# An antibody Fv against a Bacteroidota helix-turn-helix regulator

The starting design was an antibody Fv against a helix-turn-helix transcriptional regulator from Bacteroidota. All structures and shifts in binding were computed, and none was checked by measurement.

Target: MSLSKSPLELYIIEAVKNKRKKLKKSQEDIAKVLGVTVGYIGQIESKKLKSMYSYNQLNELAKYFKCSPKDFMPEEPVEE

Starting design: VH: DVQLQESGPSLVKPSQTLSLTCSVTGDSVTANDWSWIRKFPGNRLEYMGYVDYKGDTFYNPSLKSRISITRDTSKNQYYLDLNSVTTEDTATYYCANLEDDYWGQGTLVTVSA VL: DIVLTQSPATLSVTPGNSVSLSCRASQSVRYYLHWYQQKSHESPRLLIKYVLLRSSGIPSRFRGRGRGTRFRLSINSVETEDFGMYFCQQEASDIVTFGGGTKLEIK

Computed backbone of the complex, before any changes:
């Protein structure tokens, strides 16, 4: 099995997913926030596909979750 | 909220097939990958396999000749069949989705004559 | 299979003290290493995903570190609800494996 996401990408995806689930929001809810399809959010959350949040999309999600965009980032660089 | 519940017999005789059902509520069985995991006496965990969102399967090679994982999308259930069981298959069986950390309560299956 | 070796097998601690649990992989798993807790009569619960990321609702006293083949789970100021089994789990290969577990018990 080949993973298409880097460790940093997986971290960010999980951080967003954790916020989404803590607030009991669906993939569809954040798809509406970002103006994309629910399928696209599903691709982002897949470790096997390359689709990923843009910087601007992370900023919009931070506004929606009422948190800082830095809350999606690890405190230290992720080494391969 | 997603909930998983195992059901099936608690006692199976050697050489028979162990058959378990996982009922999924709060999510579609076609929306995720769904796994079977077992915990032996002595607390060892073994990943048995999964059925993915497309219905394709992956099995632990140690079980490949004996294991079958299937699903029924109309009932929103997925299943474990483990053939030719021995007492070594006595364990607590969990249905789970590891990606999102959903687990059933677990069901103890004892293989005994 | 990638073998995960956890040590110690049992760790006795007085509540309030800190502990560190070890997980060693037989070959590199990079960052695809997770930690689970399982209390008596409960299902496993994800604590930390991808070495570093605490799952939703997990207290900050739980911290993971490591990469490659050597990983640790730290629990600062252990609380009574923390006693139970801890497992590491890898998904770097197609075959998911779990460590043998560490039992955290009251001293």
């Amino acid at each position: 099995m080949s993973l298409s996401k880097s460790p940093l990408e997986l971290y960010i995806i999980e951080a967003v997913k954790n916020k989404r689930k803590k607030l009991k929001k669906s993939q569809e809810d954040i798809a509406k926030v970002l103006g994309v399809t629910v399928g696209y959010i599903g691709q982002i959350e897949s470790k096997k596909l390359k689709s990923m949040y843009s910087y601007n999309q992370l900023n919009e999600l931070a506004k929606y979750f009422k948190c800082s965009p830095k809350d999606f980032m690890p405190e230290e660089p992720v080494e391969e | 909220d997603v909930q998983l519940q195992e059901s099936g017999p608690s006692l199976v005789k050697p050489s028979q097939t162990l058959s378990l059902t996982c009922s999924v509520t709060g999510d579609s069985v076609t929306a995720n990958d769904w796994s079977w995991i077992r915990k032996f006496p002595g607390n060892r965990l073994e990943y048995m396999g999964y059925v993915d969102y497309k219905g394709d399967t992956f099995y632990n090679p140690s079980l490949k000749s004996r294991i079958s994982i299937t699903r029924d999308t109309s009932k929103n259930q997925y299943y474990l069949d483990l053939n030719s069981v021995t007492t070594e298959d006595t364990a607590t069986y969990y249905c789970a989705n590891l990606e999102d950390d959903y687990w059933g309560q677990g069901t103890l299956v004892t293989v005994s004559a | 299979d990638i073998v995960l070796t956890q040590s110690p097998a049992t760790l006795s601690v007085t509540p309030g003290n800190s502990v560190s649990l070890s997980c060693r992989a037989s070959q590199s798993v990079r960052y695809y290493l997770h930690w689970y807790q399982q209390k008596s009569h409960e299902s496993p619960r994800l604590l930390i995903k991808y070495v570093l990321l605490r799952s939703s609702g997990i207290p900050s006293r739980f911290r993971g570190r490591g990469r490659g083949t050597r990983f640790r789970l730290s629990i600062n100021s252990v609380e009574t609800e923390d006693f139970g089994m801890y497992f590491c789990q890898q998904e770097a290969s197609d075959i998911v494996t779990f460590g043998g577990g560490t039992k955290l018990e009251i001293k």

HC and LC mark the binder's heavy and light chains; residues without a prefix are the target's. Numbering is sequential along each chain, not by an antibody scheme.

LC Y31, LC Y32, LC Y50, LC L52 and LC L53 covered a helical face running from P7 to A15. Salt bridges surrounded them, from HC to K17 and K21 and from LC to E14, K47, E79 and E80.

## 1. HC E99W, LC Y50W, LC R54D

HC E99 paired with K17 near the like-charged E14, LC Y50 rested on L10 and E14, and LC R54 made a backbone hydrogen bond to N18. Logged the changes. Predicted affinity for the target: worsened. No reliable pose emerged to show why.

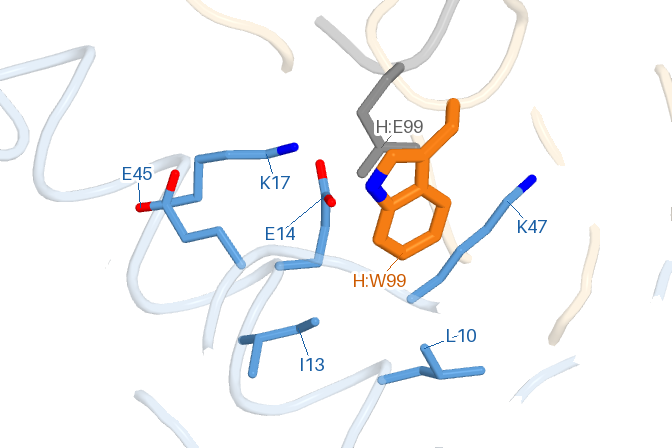
HC E99W (old side chain gray, new orange), with target residues including E14, K17 and K47 in blue. Each close-up shows one of several predicted models, with close polar atoms joined by dashes; the text follows the consensus of the predictions, so the two can differ.

## 2. LC L53K, LC R54T

LC L53 lay against Y11, E14 and A15, beside LC R54's bond to N18. The computed call for this pair: binding was about flat. Its geometry was uncertain, and the starting design remained the current lead.

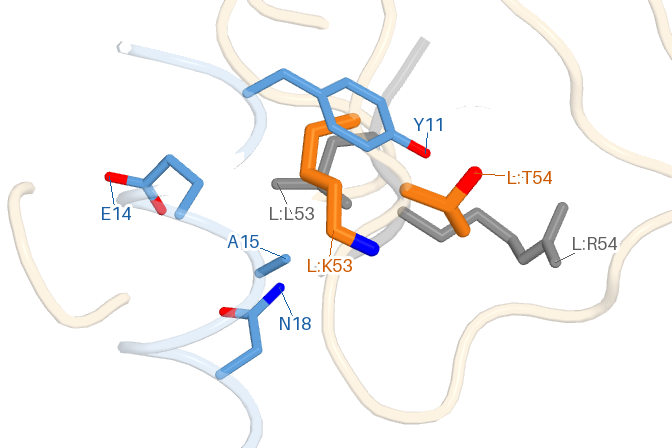
LC L53K and LC R54T with Y11, E14, A15 and N18.

## 3. HC Y102R, LC Y50F, LC R54L

HC Y102 grazed K21, LC Y50 covered L10 and E14, and LC R54 bonded to N18. Against the target, these changes made for a worse predicted binder. Without a dependable pose, the cause stayed open.

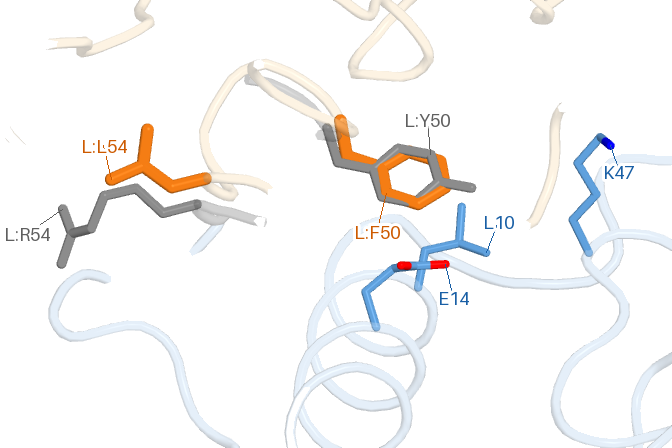
LC Y50F and LC R54L with L10, E14 and K47.

## 4. HC E99W, LC K49R, LC Y50N

HC E99 and LC K49 formed salt bridges with K17 and E14 respectively, while LC Y50 contacted L10 and E14. Logged all three. Predicted affinity: worsened. The new contacts were unresolved, though losing a charge and the tyrosine ring may have mattered.

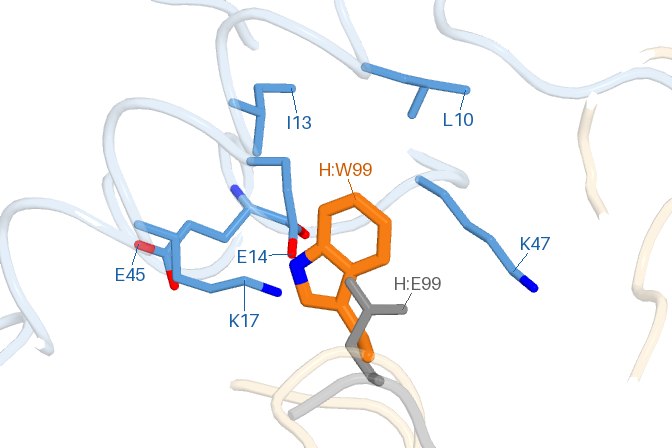
HC E99W with L10, E14, K17 and K47.

## 5. HC E99W, LC L53Q

HC E99 paired with K17, and LC L53 covered Y11, E14 and A15. The computed call: binding was down, with no trustworthy pose. Every candidate carrying HC E99W had fallen behind, suggesting that a bulky, neutral ring suited this charged patch poorly, although it was never tried alone.

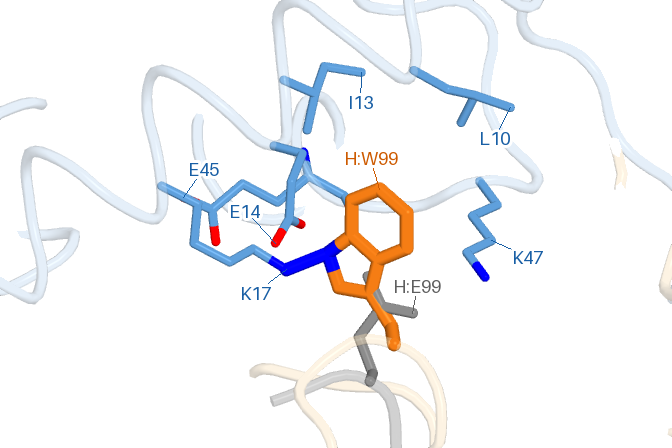
HC E99W with I13, E14, K17 and E45.

## 6. LC S55Q, LC S56N

Both serines only brushed N18, and LC S56 also skimmed K22. Against the target, the pair made for a far better predicted binder and became the current lead.

LC Q55 hydrogen-bonded to N18, while LC N56 bonded to its backbone and settled against N18 and K22. LC R54 lost its bond to N18. The longer amides probably reached partners that serine could not.

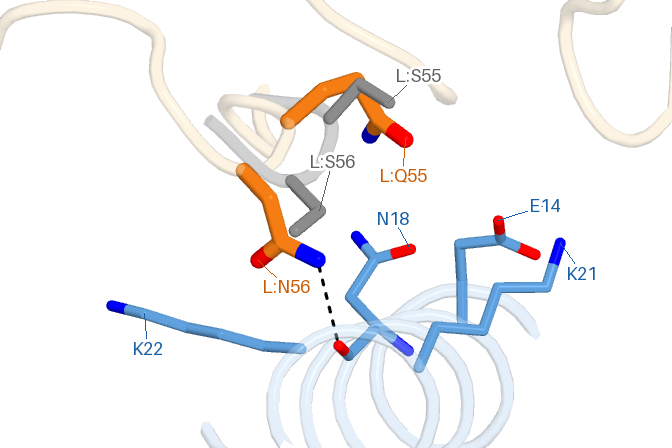
LC S55Q and LC S56N with E14, N18, K21 and K22.

## 7. LC R30S, LC L53G, LC A92L

In the current lead, LC R30 touched P7 and paired with E80, LC L53 covered Y11, E14 and A15, and LC A92 grazed M1. Logged the changes. Expected affinity: worsened.

LC S30 met L3, LC L92 met M1, and LC E91 gained a backbone hydrogen bond to K47. However, LC G53 scarcely reached Y11, and the salt bridges to E80 and from HC E99 to K47 disappeared. Those losses probably outweighed the gains.

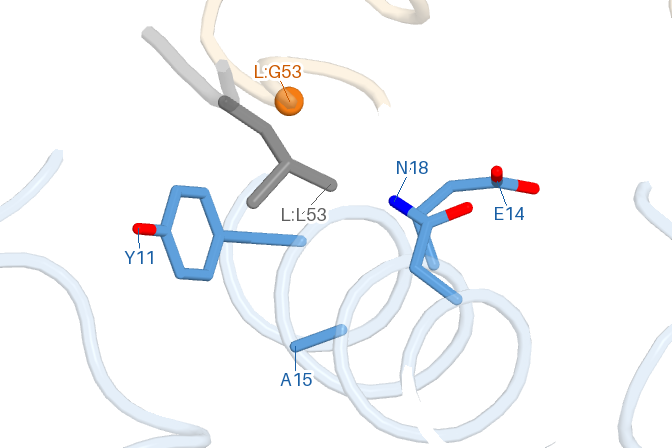
LC L53G with Y11, E14, A15 and N18.

## 8. LC Y32H, LC K49G, LC Y50D

LC Y32 lay on L3 and L10 and bonded to K5's backbone. LC K49 paired with E14, and LC Y50 covered L10 and E14. The computed call: binding was sharply down. No pose was reliable, but removing a positive charge and adding an acid near E14 plausibly created repulsion.

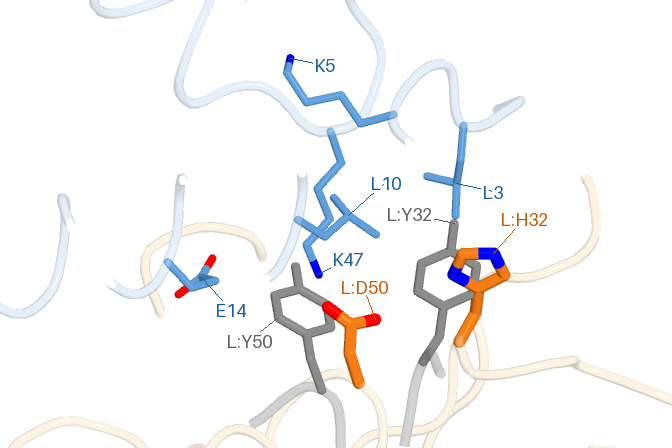
LC Y32H and LC Y50D with L3, K5, L10 and E14.

## 9. LC R30K, LC D94M

LC R30 engaged P7 and E80, while LC D94 hardly reached M1. Against the target, this pair made for an essentially unchanged predicted binder and was not kept. LC K30 held no stable contact and LC M94 only grazed M1, suggesting that the arginine's contacts were dispensable.

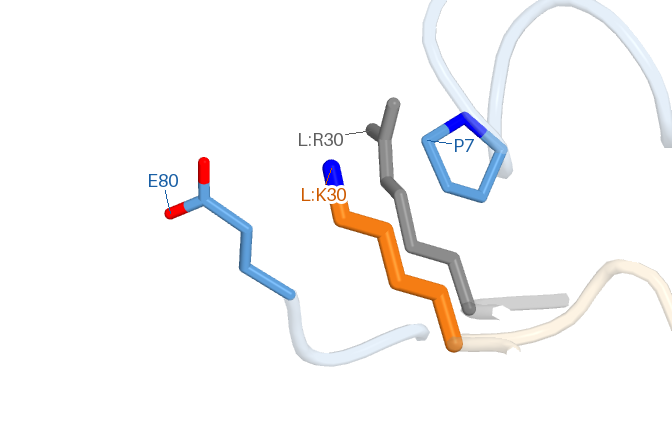
LC R30K with P7 and E80.

## 10. LC Y50F, LC R54S, LC N56Q

LC Y50 covered L10 and E14, LC R54 brushed N18, and LC N56 held N18 and K22. Logged the trio. Predicted affinity: greatly worsened. The pose was uncertain; the missing hydroxyl or the longer amide could have contributed.

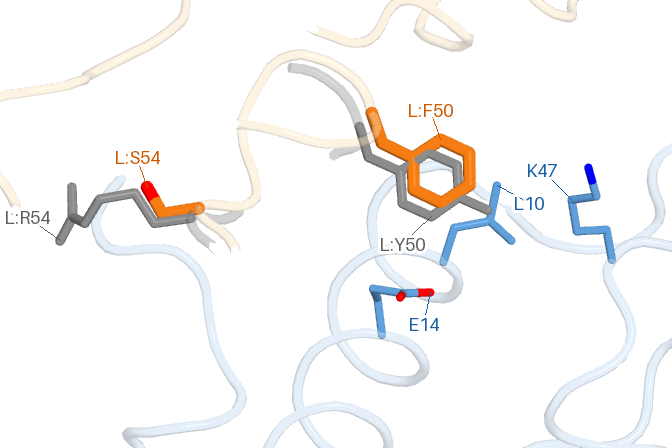
LC Y50F and LC R54S with L10, E14 and K47.

## 11. LC Y31F, LC L52F, LC L53P

LC Y31 rested on P7, V78 and E79, bonding to E79's backbone. Both leucines touched Y11, and LC L53 also met E14 and A15. The computed call: binding was down.

LC F31 contacted P7 and E80 without the hydrogen bond, LC F52 added V78, and LC P53 lost A15. Elsewhere, LC R54 regained its N18 bond, LC Y50 left E14, and HC E99 left E14 and K47. Losing the hydroxyl or constraining the loop with proline may have hurt.

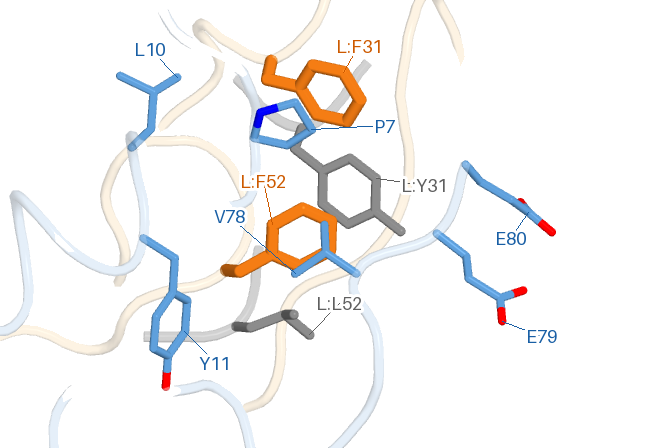
LC Y31F and LC L52F with P7, Y11, V78, E79 and E80.

## 12. LC N56S, LC E91Y

LC N56 held N18 and K22, and LC E91 formed a salt bridge with K47. Against the target, these changes made for a far worse predicted binder. Both interactions may have been lost, though no clear pose confirmed it.

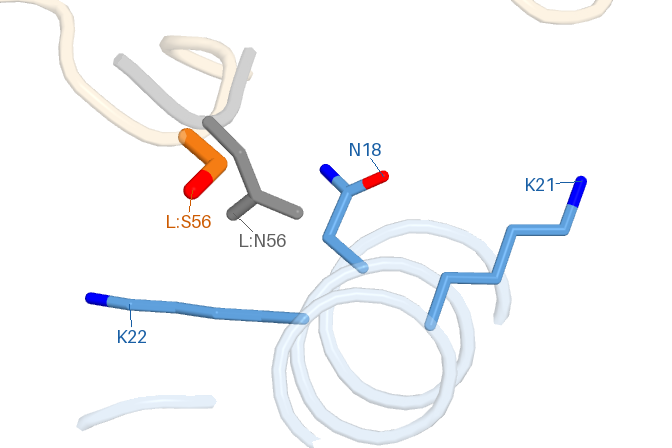
LC N56S with N18, K21 and K22.

## 13. LC N56S, LC E91D

This candidate altered the same partners of N18, K22 and K47, keeping the acid's charge. Logged both changes. Predicted affinity: greatly worsened, again without a reliable pose. Suspicion fell on the shared return to serine.

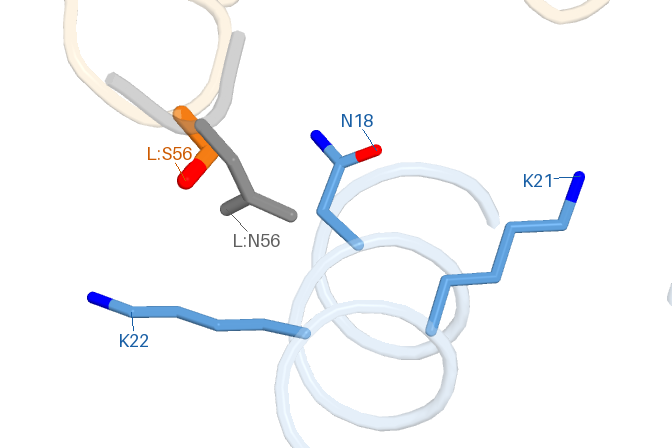
LC N56S beside N18, K21 and K22.

## 14. LC Y31E, LC Q55T, LC D94W

LC Y31 covered P7, V78 and E79, LC Q55 bonded to N18, and LC D94 skimmed M1. The computed call: binding was steeply down. Contacts could not be assigned, but an acid near E79 and E80 was a plausible liability.

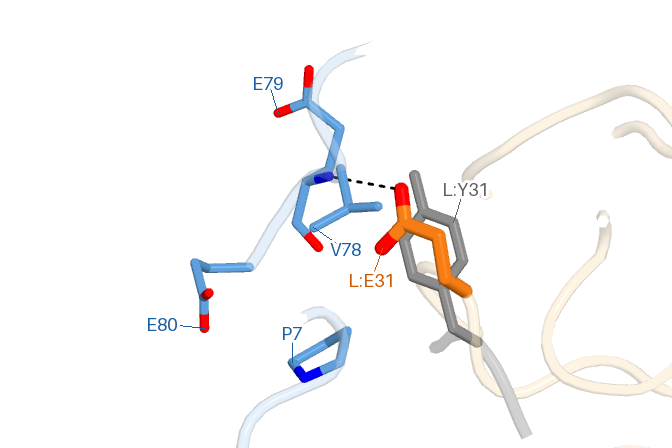
LC Y31E with P7, V78, E79 and E80.

## 15. HC E99D, LC D94E

HC E99 bridged K17 and K47 but sat near E14, while LC D94 grazed M1. Against the target, the pair made for a better predicted binder and became the current lead.

HC D99 kept only the K47 bridge, LC E94 settled against M1, and LC L52 left Y11. The shorter HC acid may have eased repulsion from E14, although neither change was isolated.

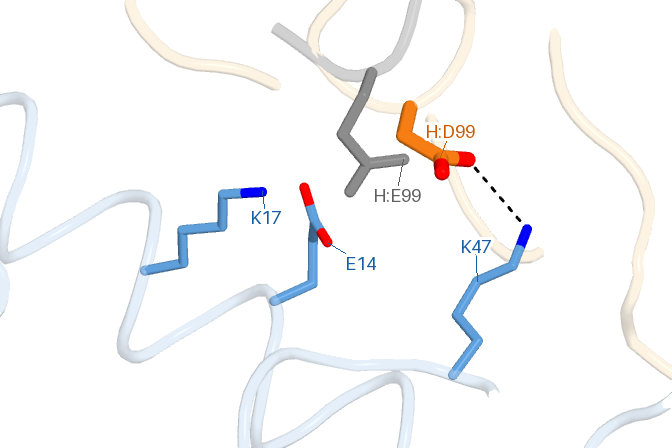
HC E99D with E14, K17 and K47.

## 16. LC L53V, LC R54L, LC E91D

LC L53 covered Y11, E14 and A15, LC R54 brushed N18, and LC E91 paired with K47. Logged all three. Predicted affinity: greatly improved, making this the current lead.

LC V53 retained Y11 and E14, LC L54 made a backbone hydrogen bond to N18, and LC D91 added one to K47 alongside the salt bridge. HC D99 and HC D100 gained backbone bonds to K17 and K21 respectively, and LC Y32 traded P7 for K47. The salt bridges of HC D99 and LC R30 were lost. Smaller side chains perhaps allowed a closer fit. Since LC E91D was tolerated here, LC N56S looked the likelier cause in candidate 13.

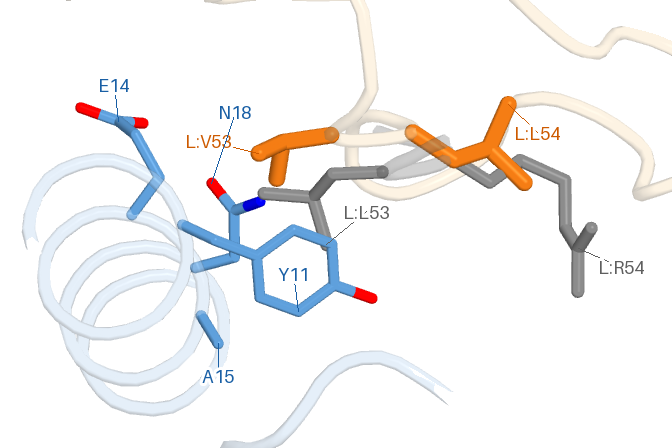
LC L53V and LC R54L with Y11, E14, A15 and N18.

## 17. LC Y31M, LC Y32G, LC V53P

LC Y31 covered P7 and E79, while LC Y32 covered L3, L10 and K47; each also bonded to target backbone. LC V53 touched Y11 and E14. The computed call: binding was sharply down.

LC M31 kept only P7 and LC G32 scarcely reached L3, whereas LC P53 retained valine's partners. LC L52 left V78, and LC R67 and LC D91 lost hydrogen bonds. Removing the tyrosines was probably the main cost.

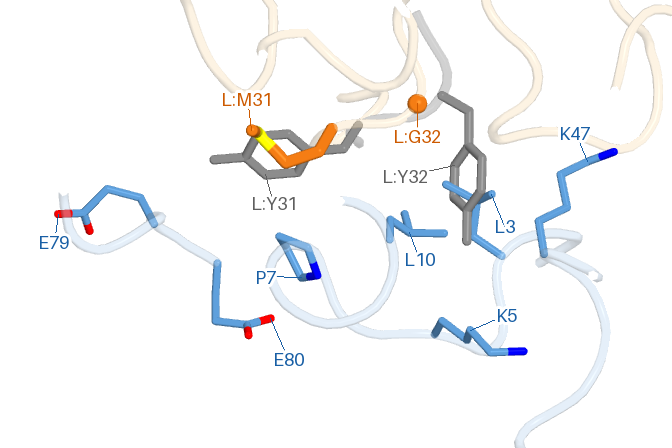
LC Y31M and LC Y32G with L3, K5, P7, L10 and E79.

## The final design and what the predictions favored

Candidate 16 was the overall best, predicted to bind far better than the start. It carried HC E99D and LC changes L53V, R54L, S55Q, S56N, E91D and D94E.

Final design: VH: DVQLQESGPSLVKPSQTLSLTCSVTGDSVTANDWSWIRKFPGNRLEYMGYVDYKGDTFYNPSLKSRISITRDTSKNQYYLDLNSVTTEDTATYYCANLDDDYWGQGTLVTVSA VL: DIVLTQSPATLSVTPGNSVSLSCRASQSVRYYLHWYQQKSHESPRLLIKYVLVLQNGIPSRFRGRGRGTRFRLSINSVETEDFGMYFCQQDASEIVTFGGGTKLEIK

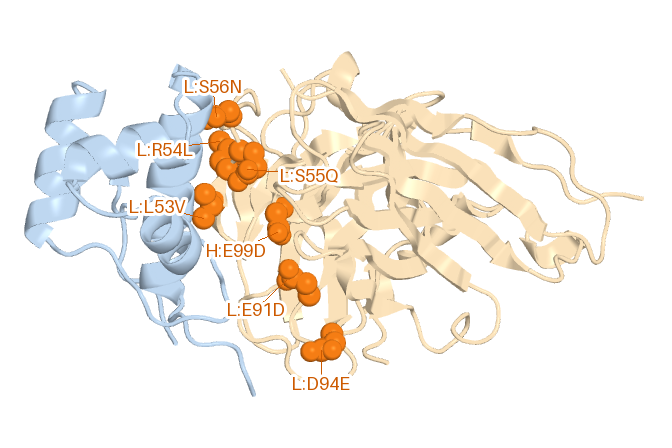
The final complex, with the target pale blue, the binder pale orange and side chains differing from the start as orange spheres.

Because changes always came in groups, preferences at single positions remained inferences. On the surface around P7, L10 and Y11, the predictions favored tyrosines at LC 31, 32 and 50, whose rings offered packing and whose hydroxyls could form hydrogen bonds. Aliphatic side chains suited LC 52 to 54, although one polar pair at LC 53 and 54 was tolerated. Near N18 and K22, they favored amides: glutamine at LC 55 and asparagine at LC 56.

Around that core, they favored complementary charges: short acids at HC 99, HC 100 and LC 91 toward K17, K21 and K47, with LC K49 and LC R67 facing E14 and E79. They disfavored candidates that replaced the interface tyrosines or LC N56, put tryptophan at HC 99, put glycine or proline at LC 53, or added acids beside the target's glutamates.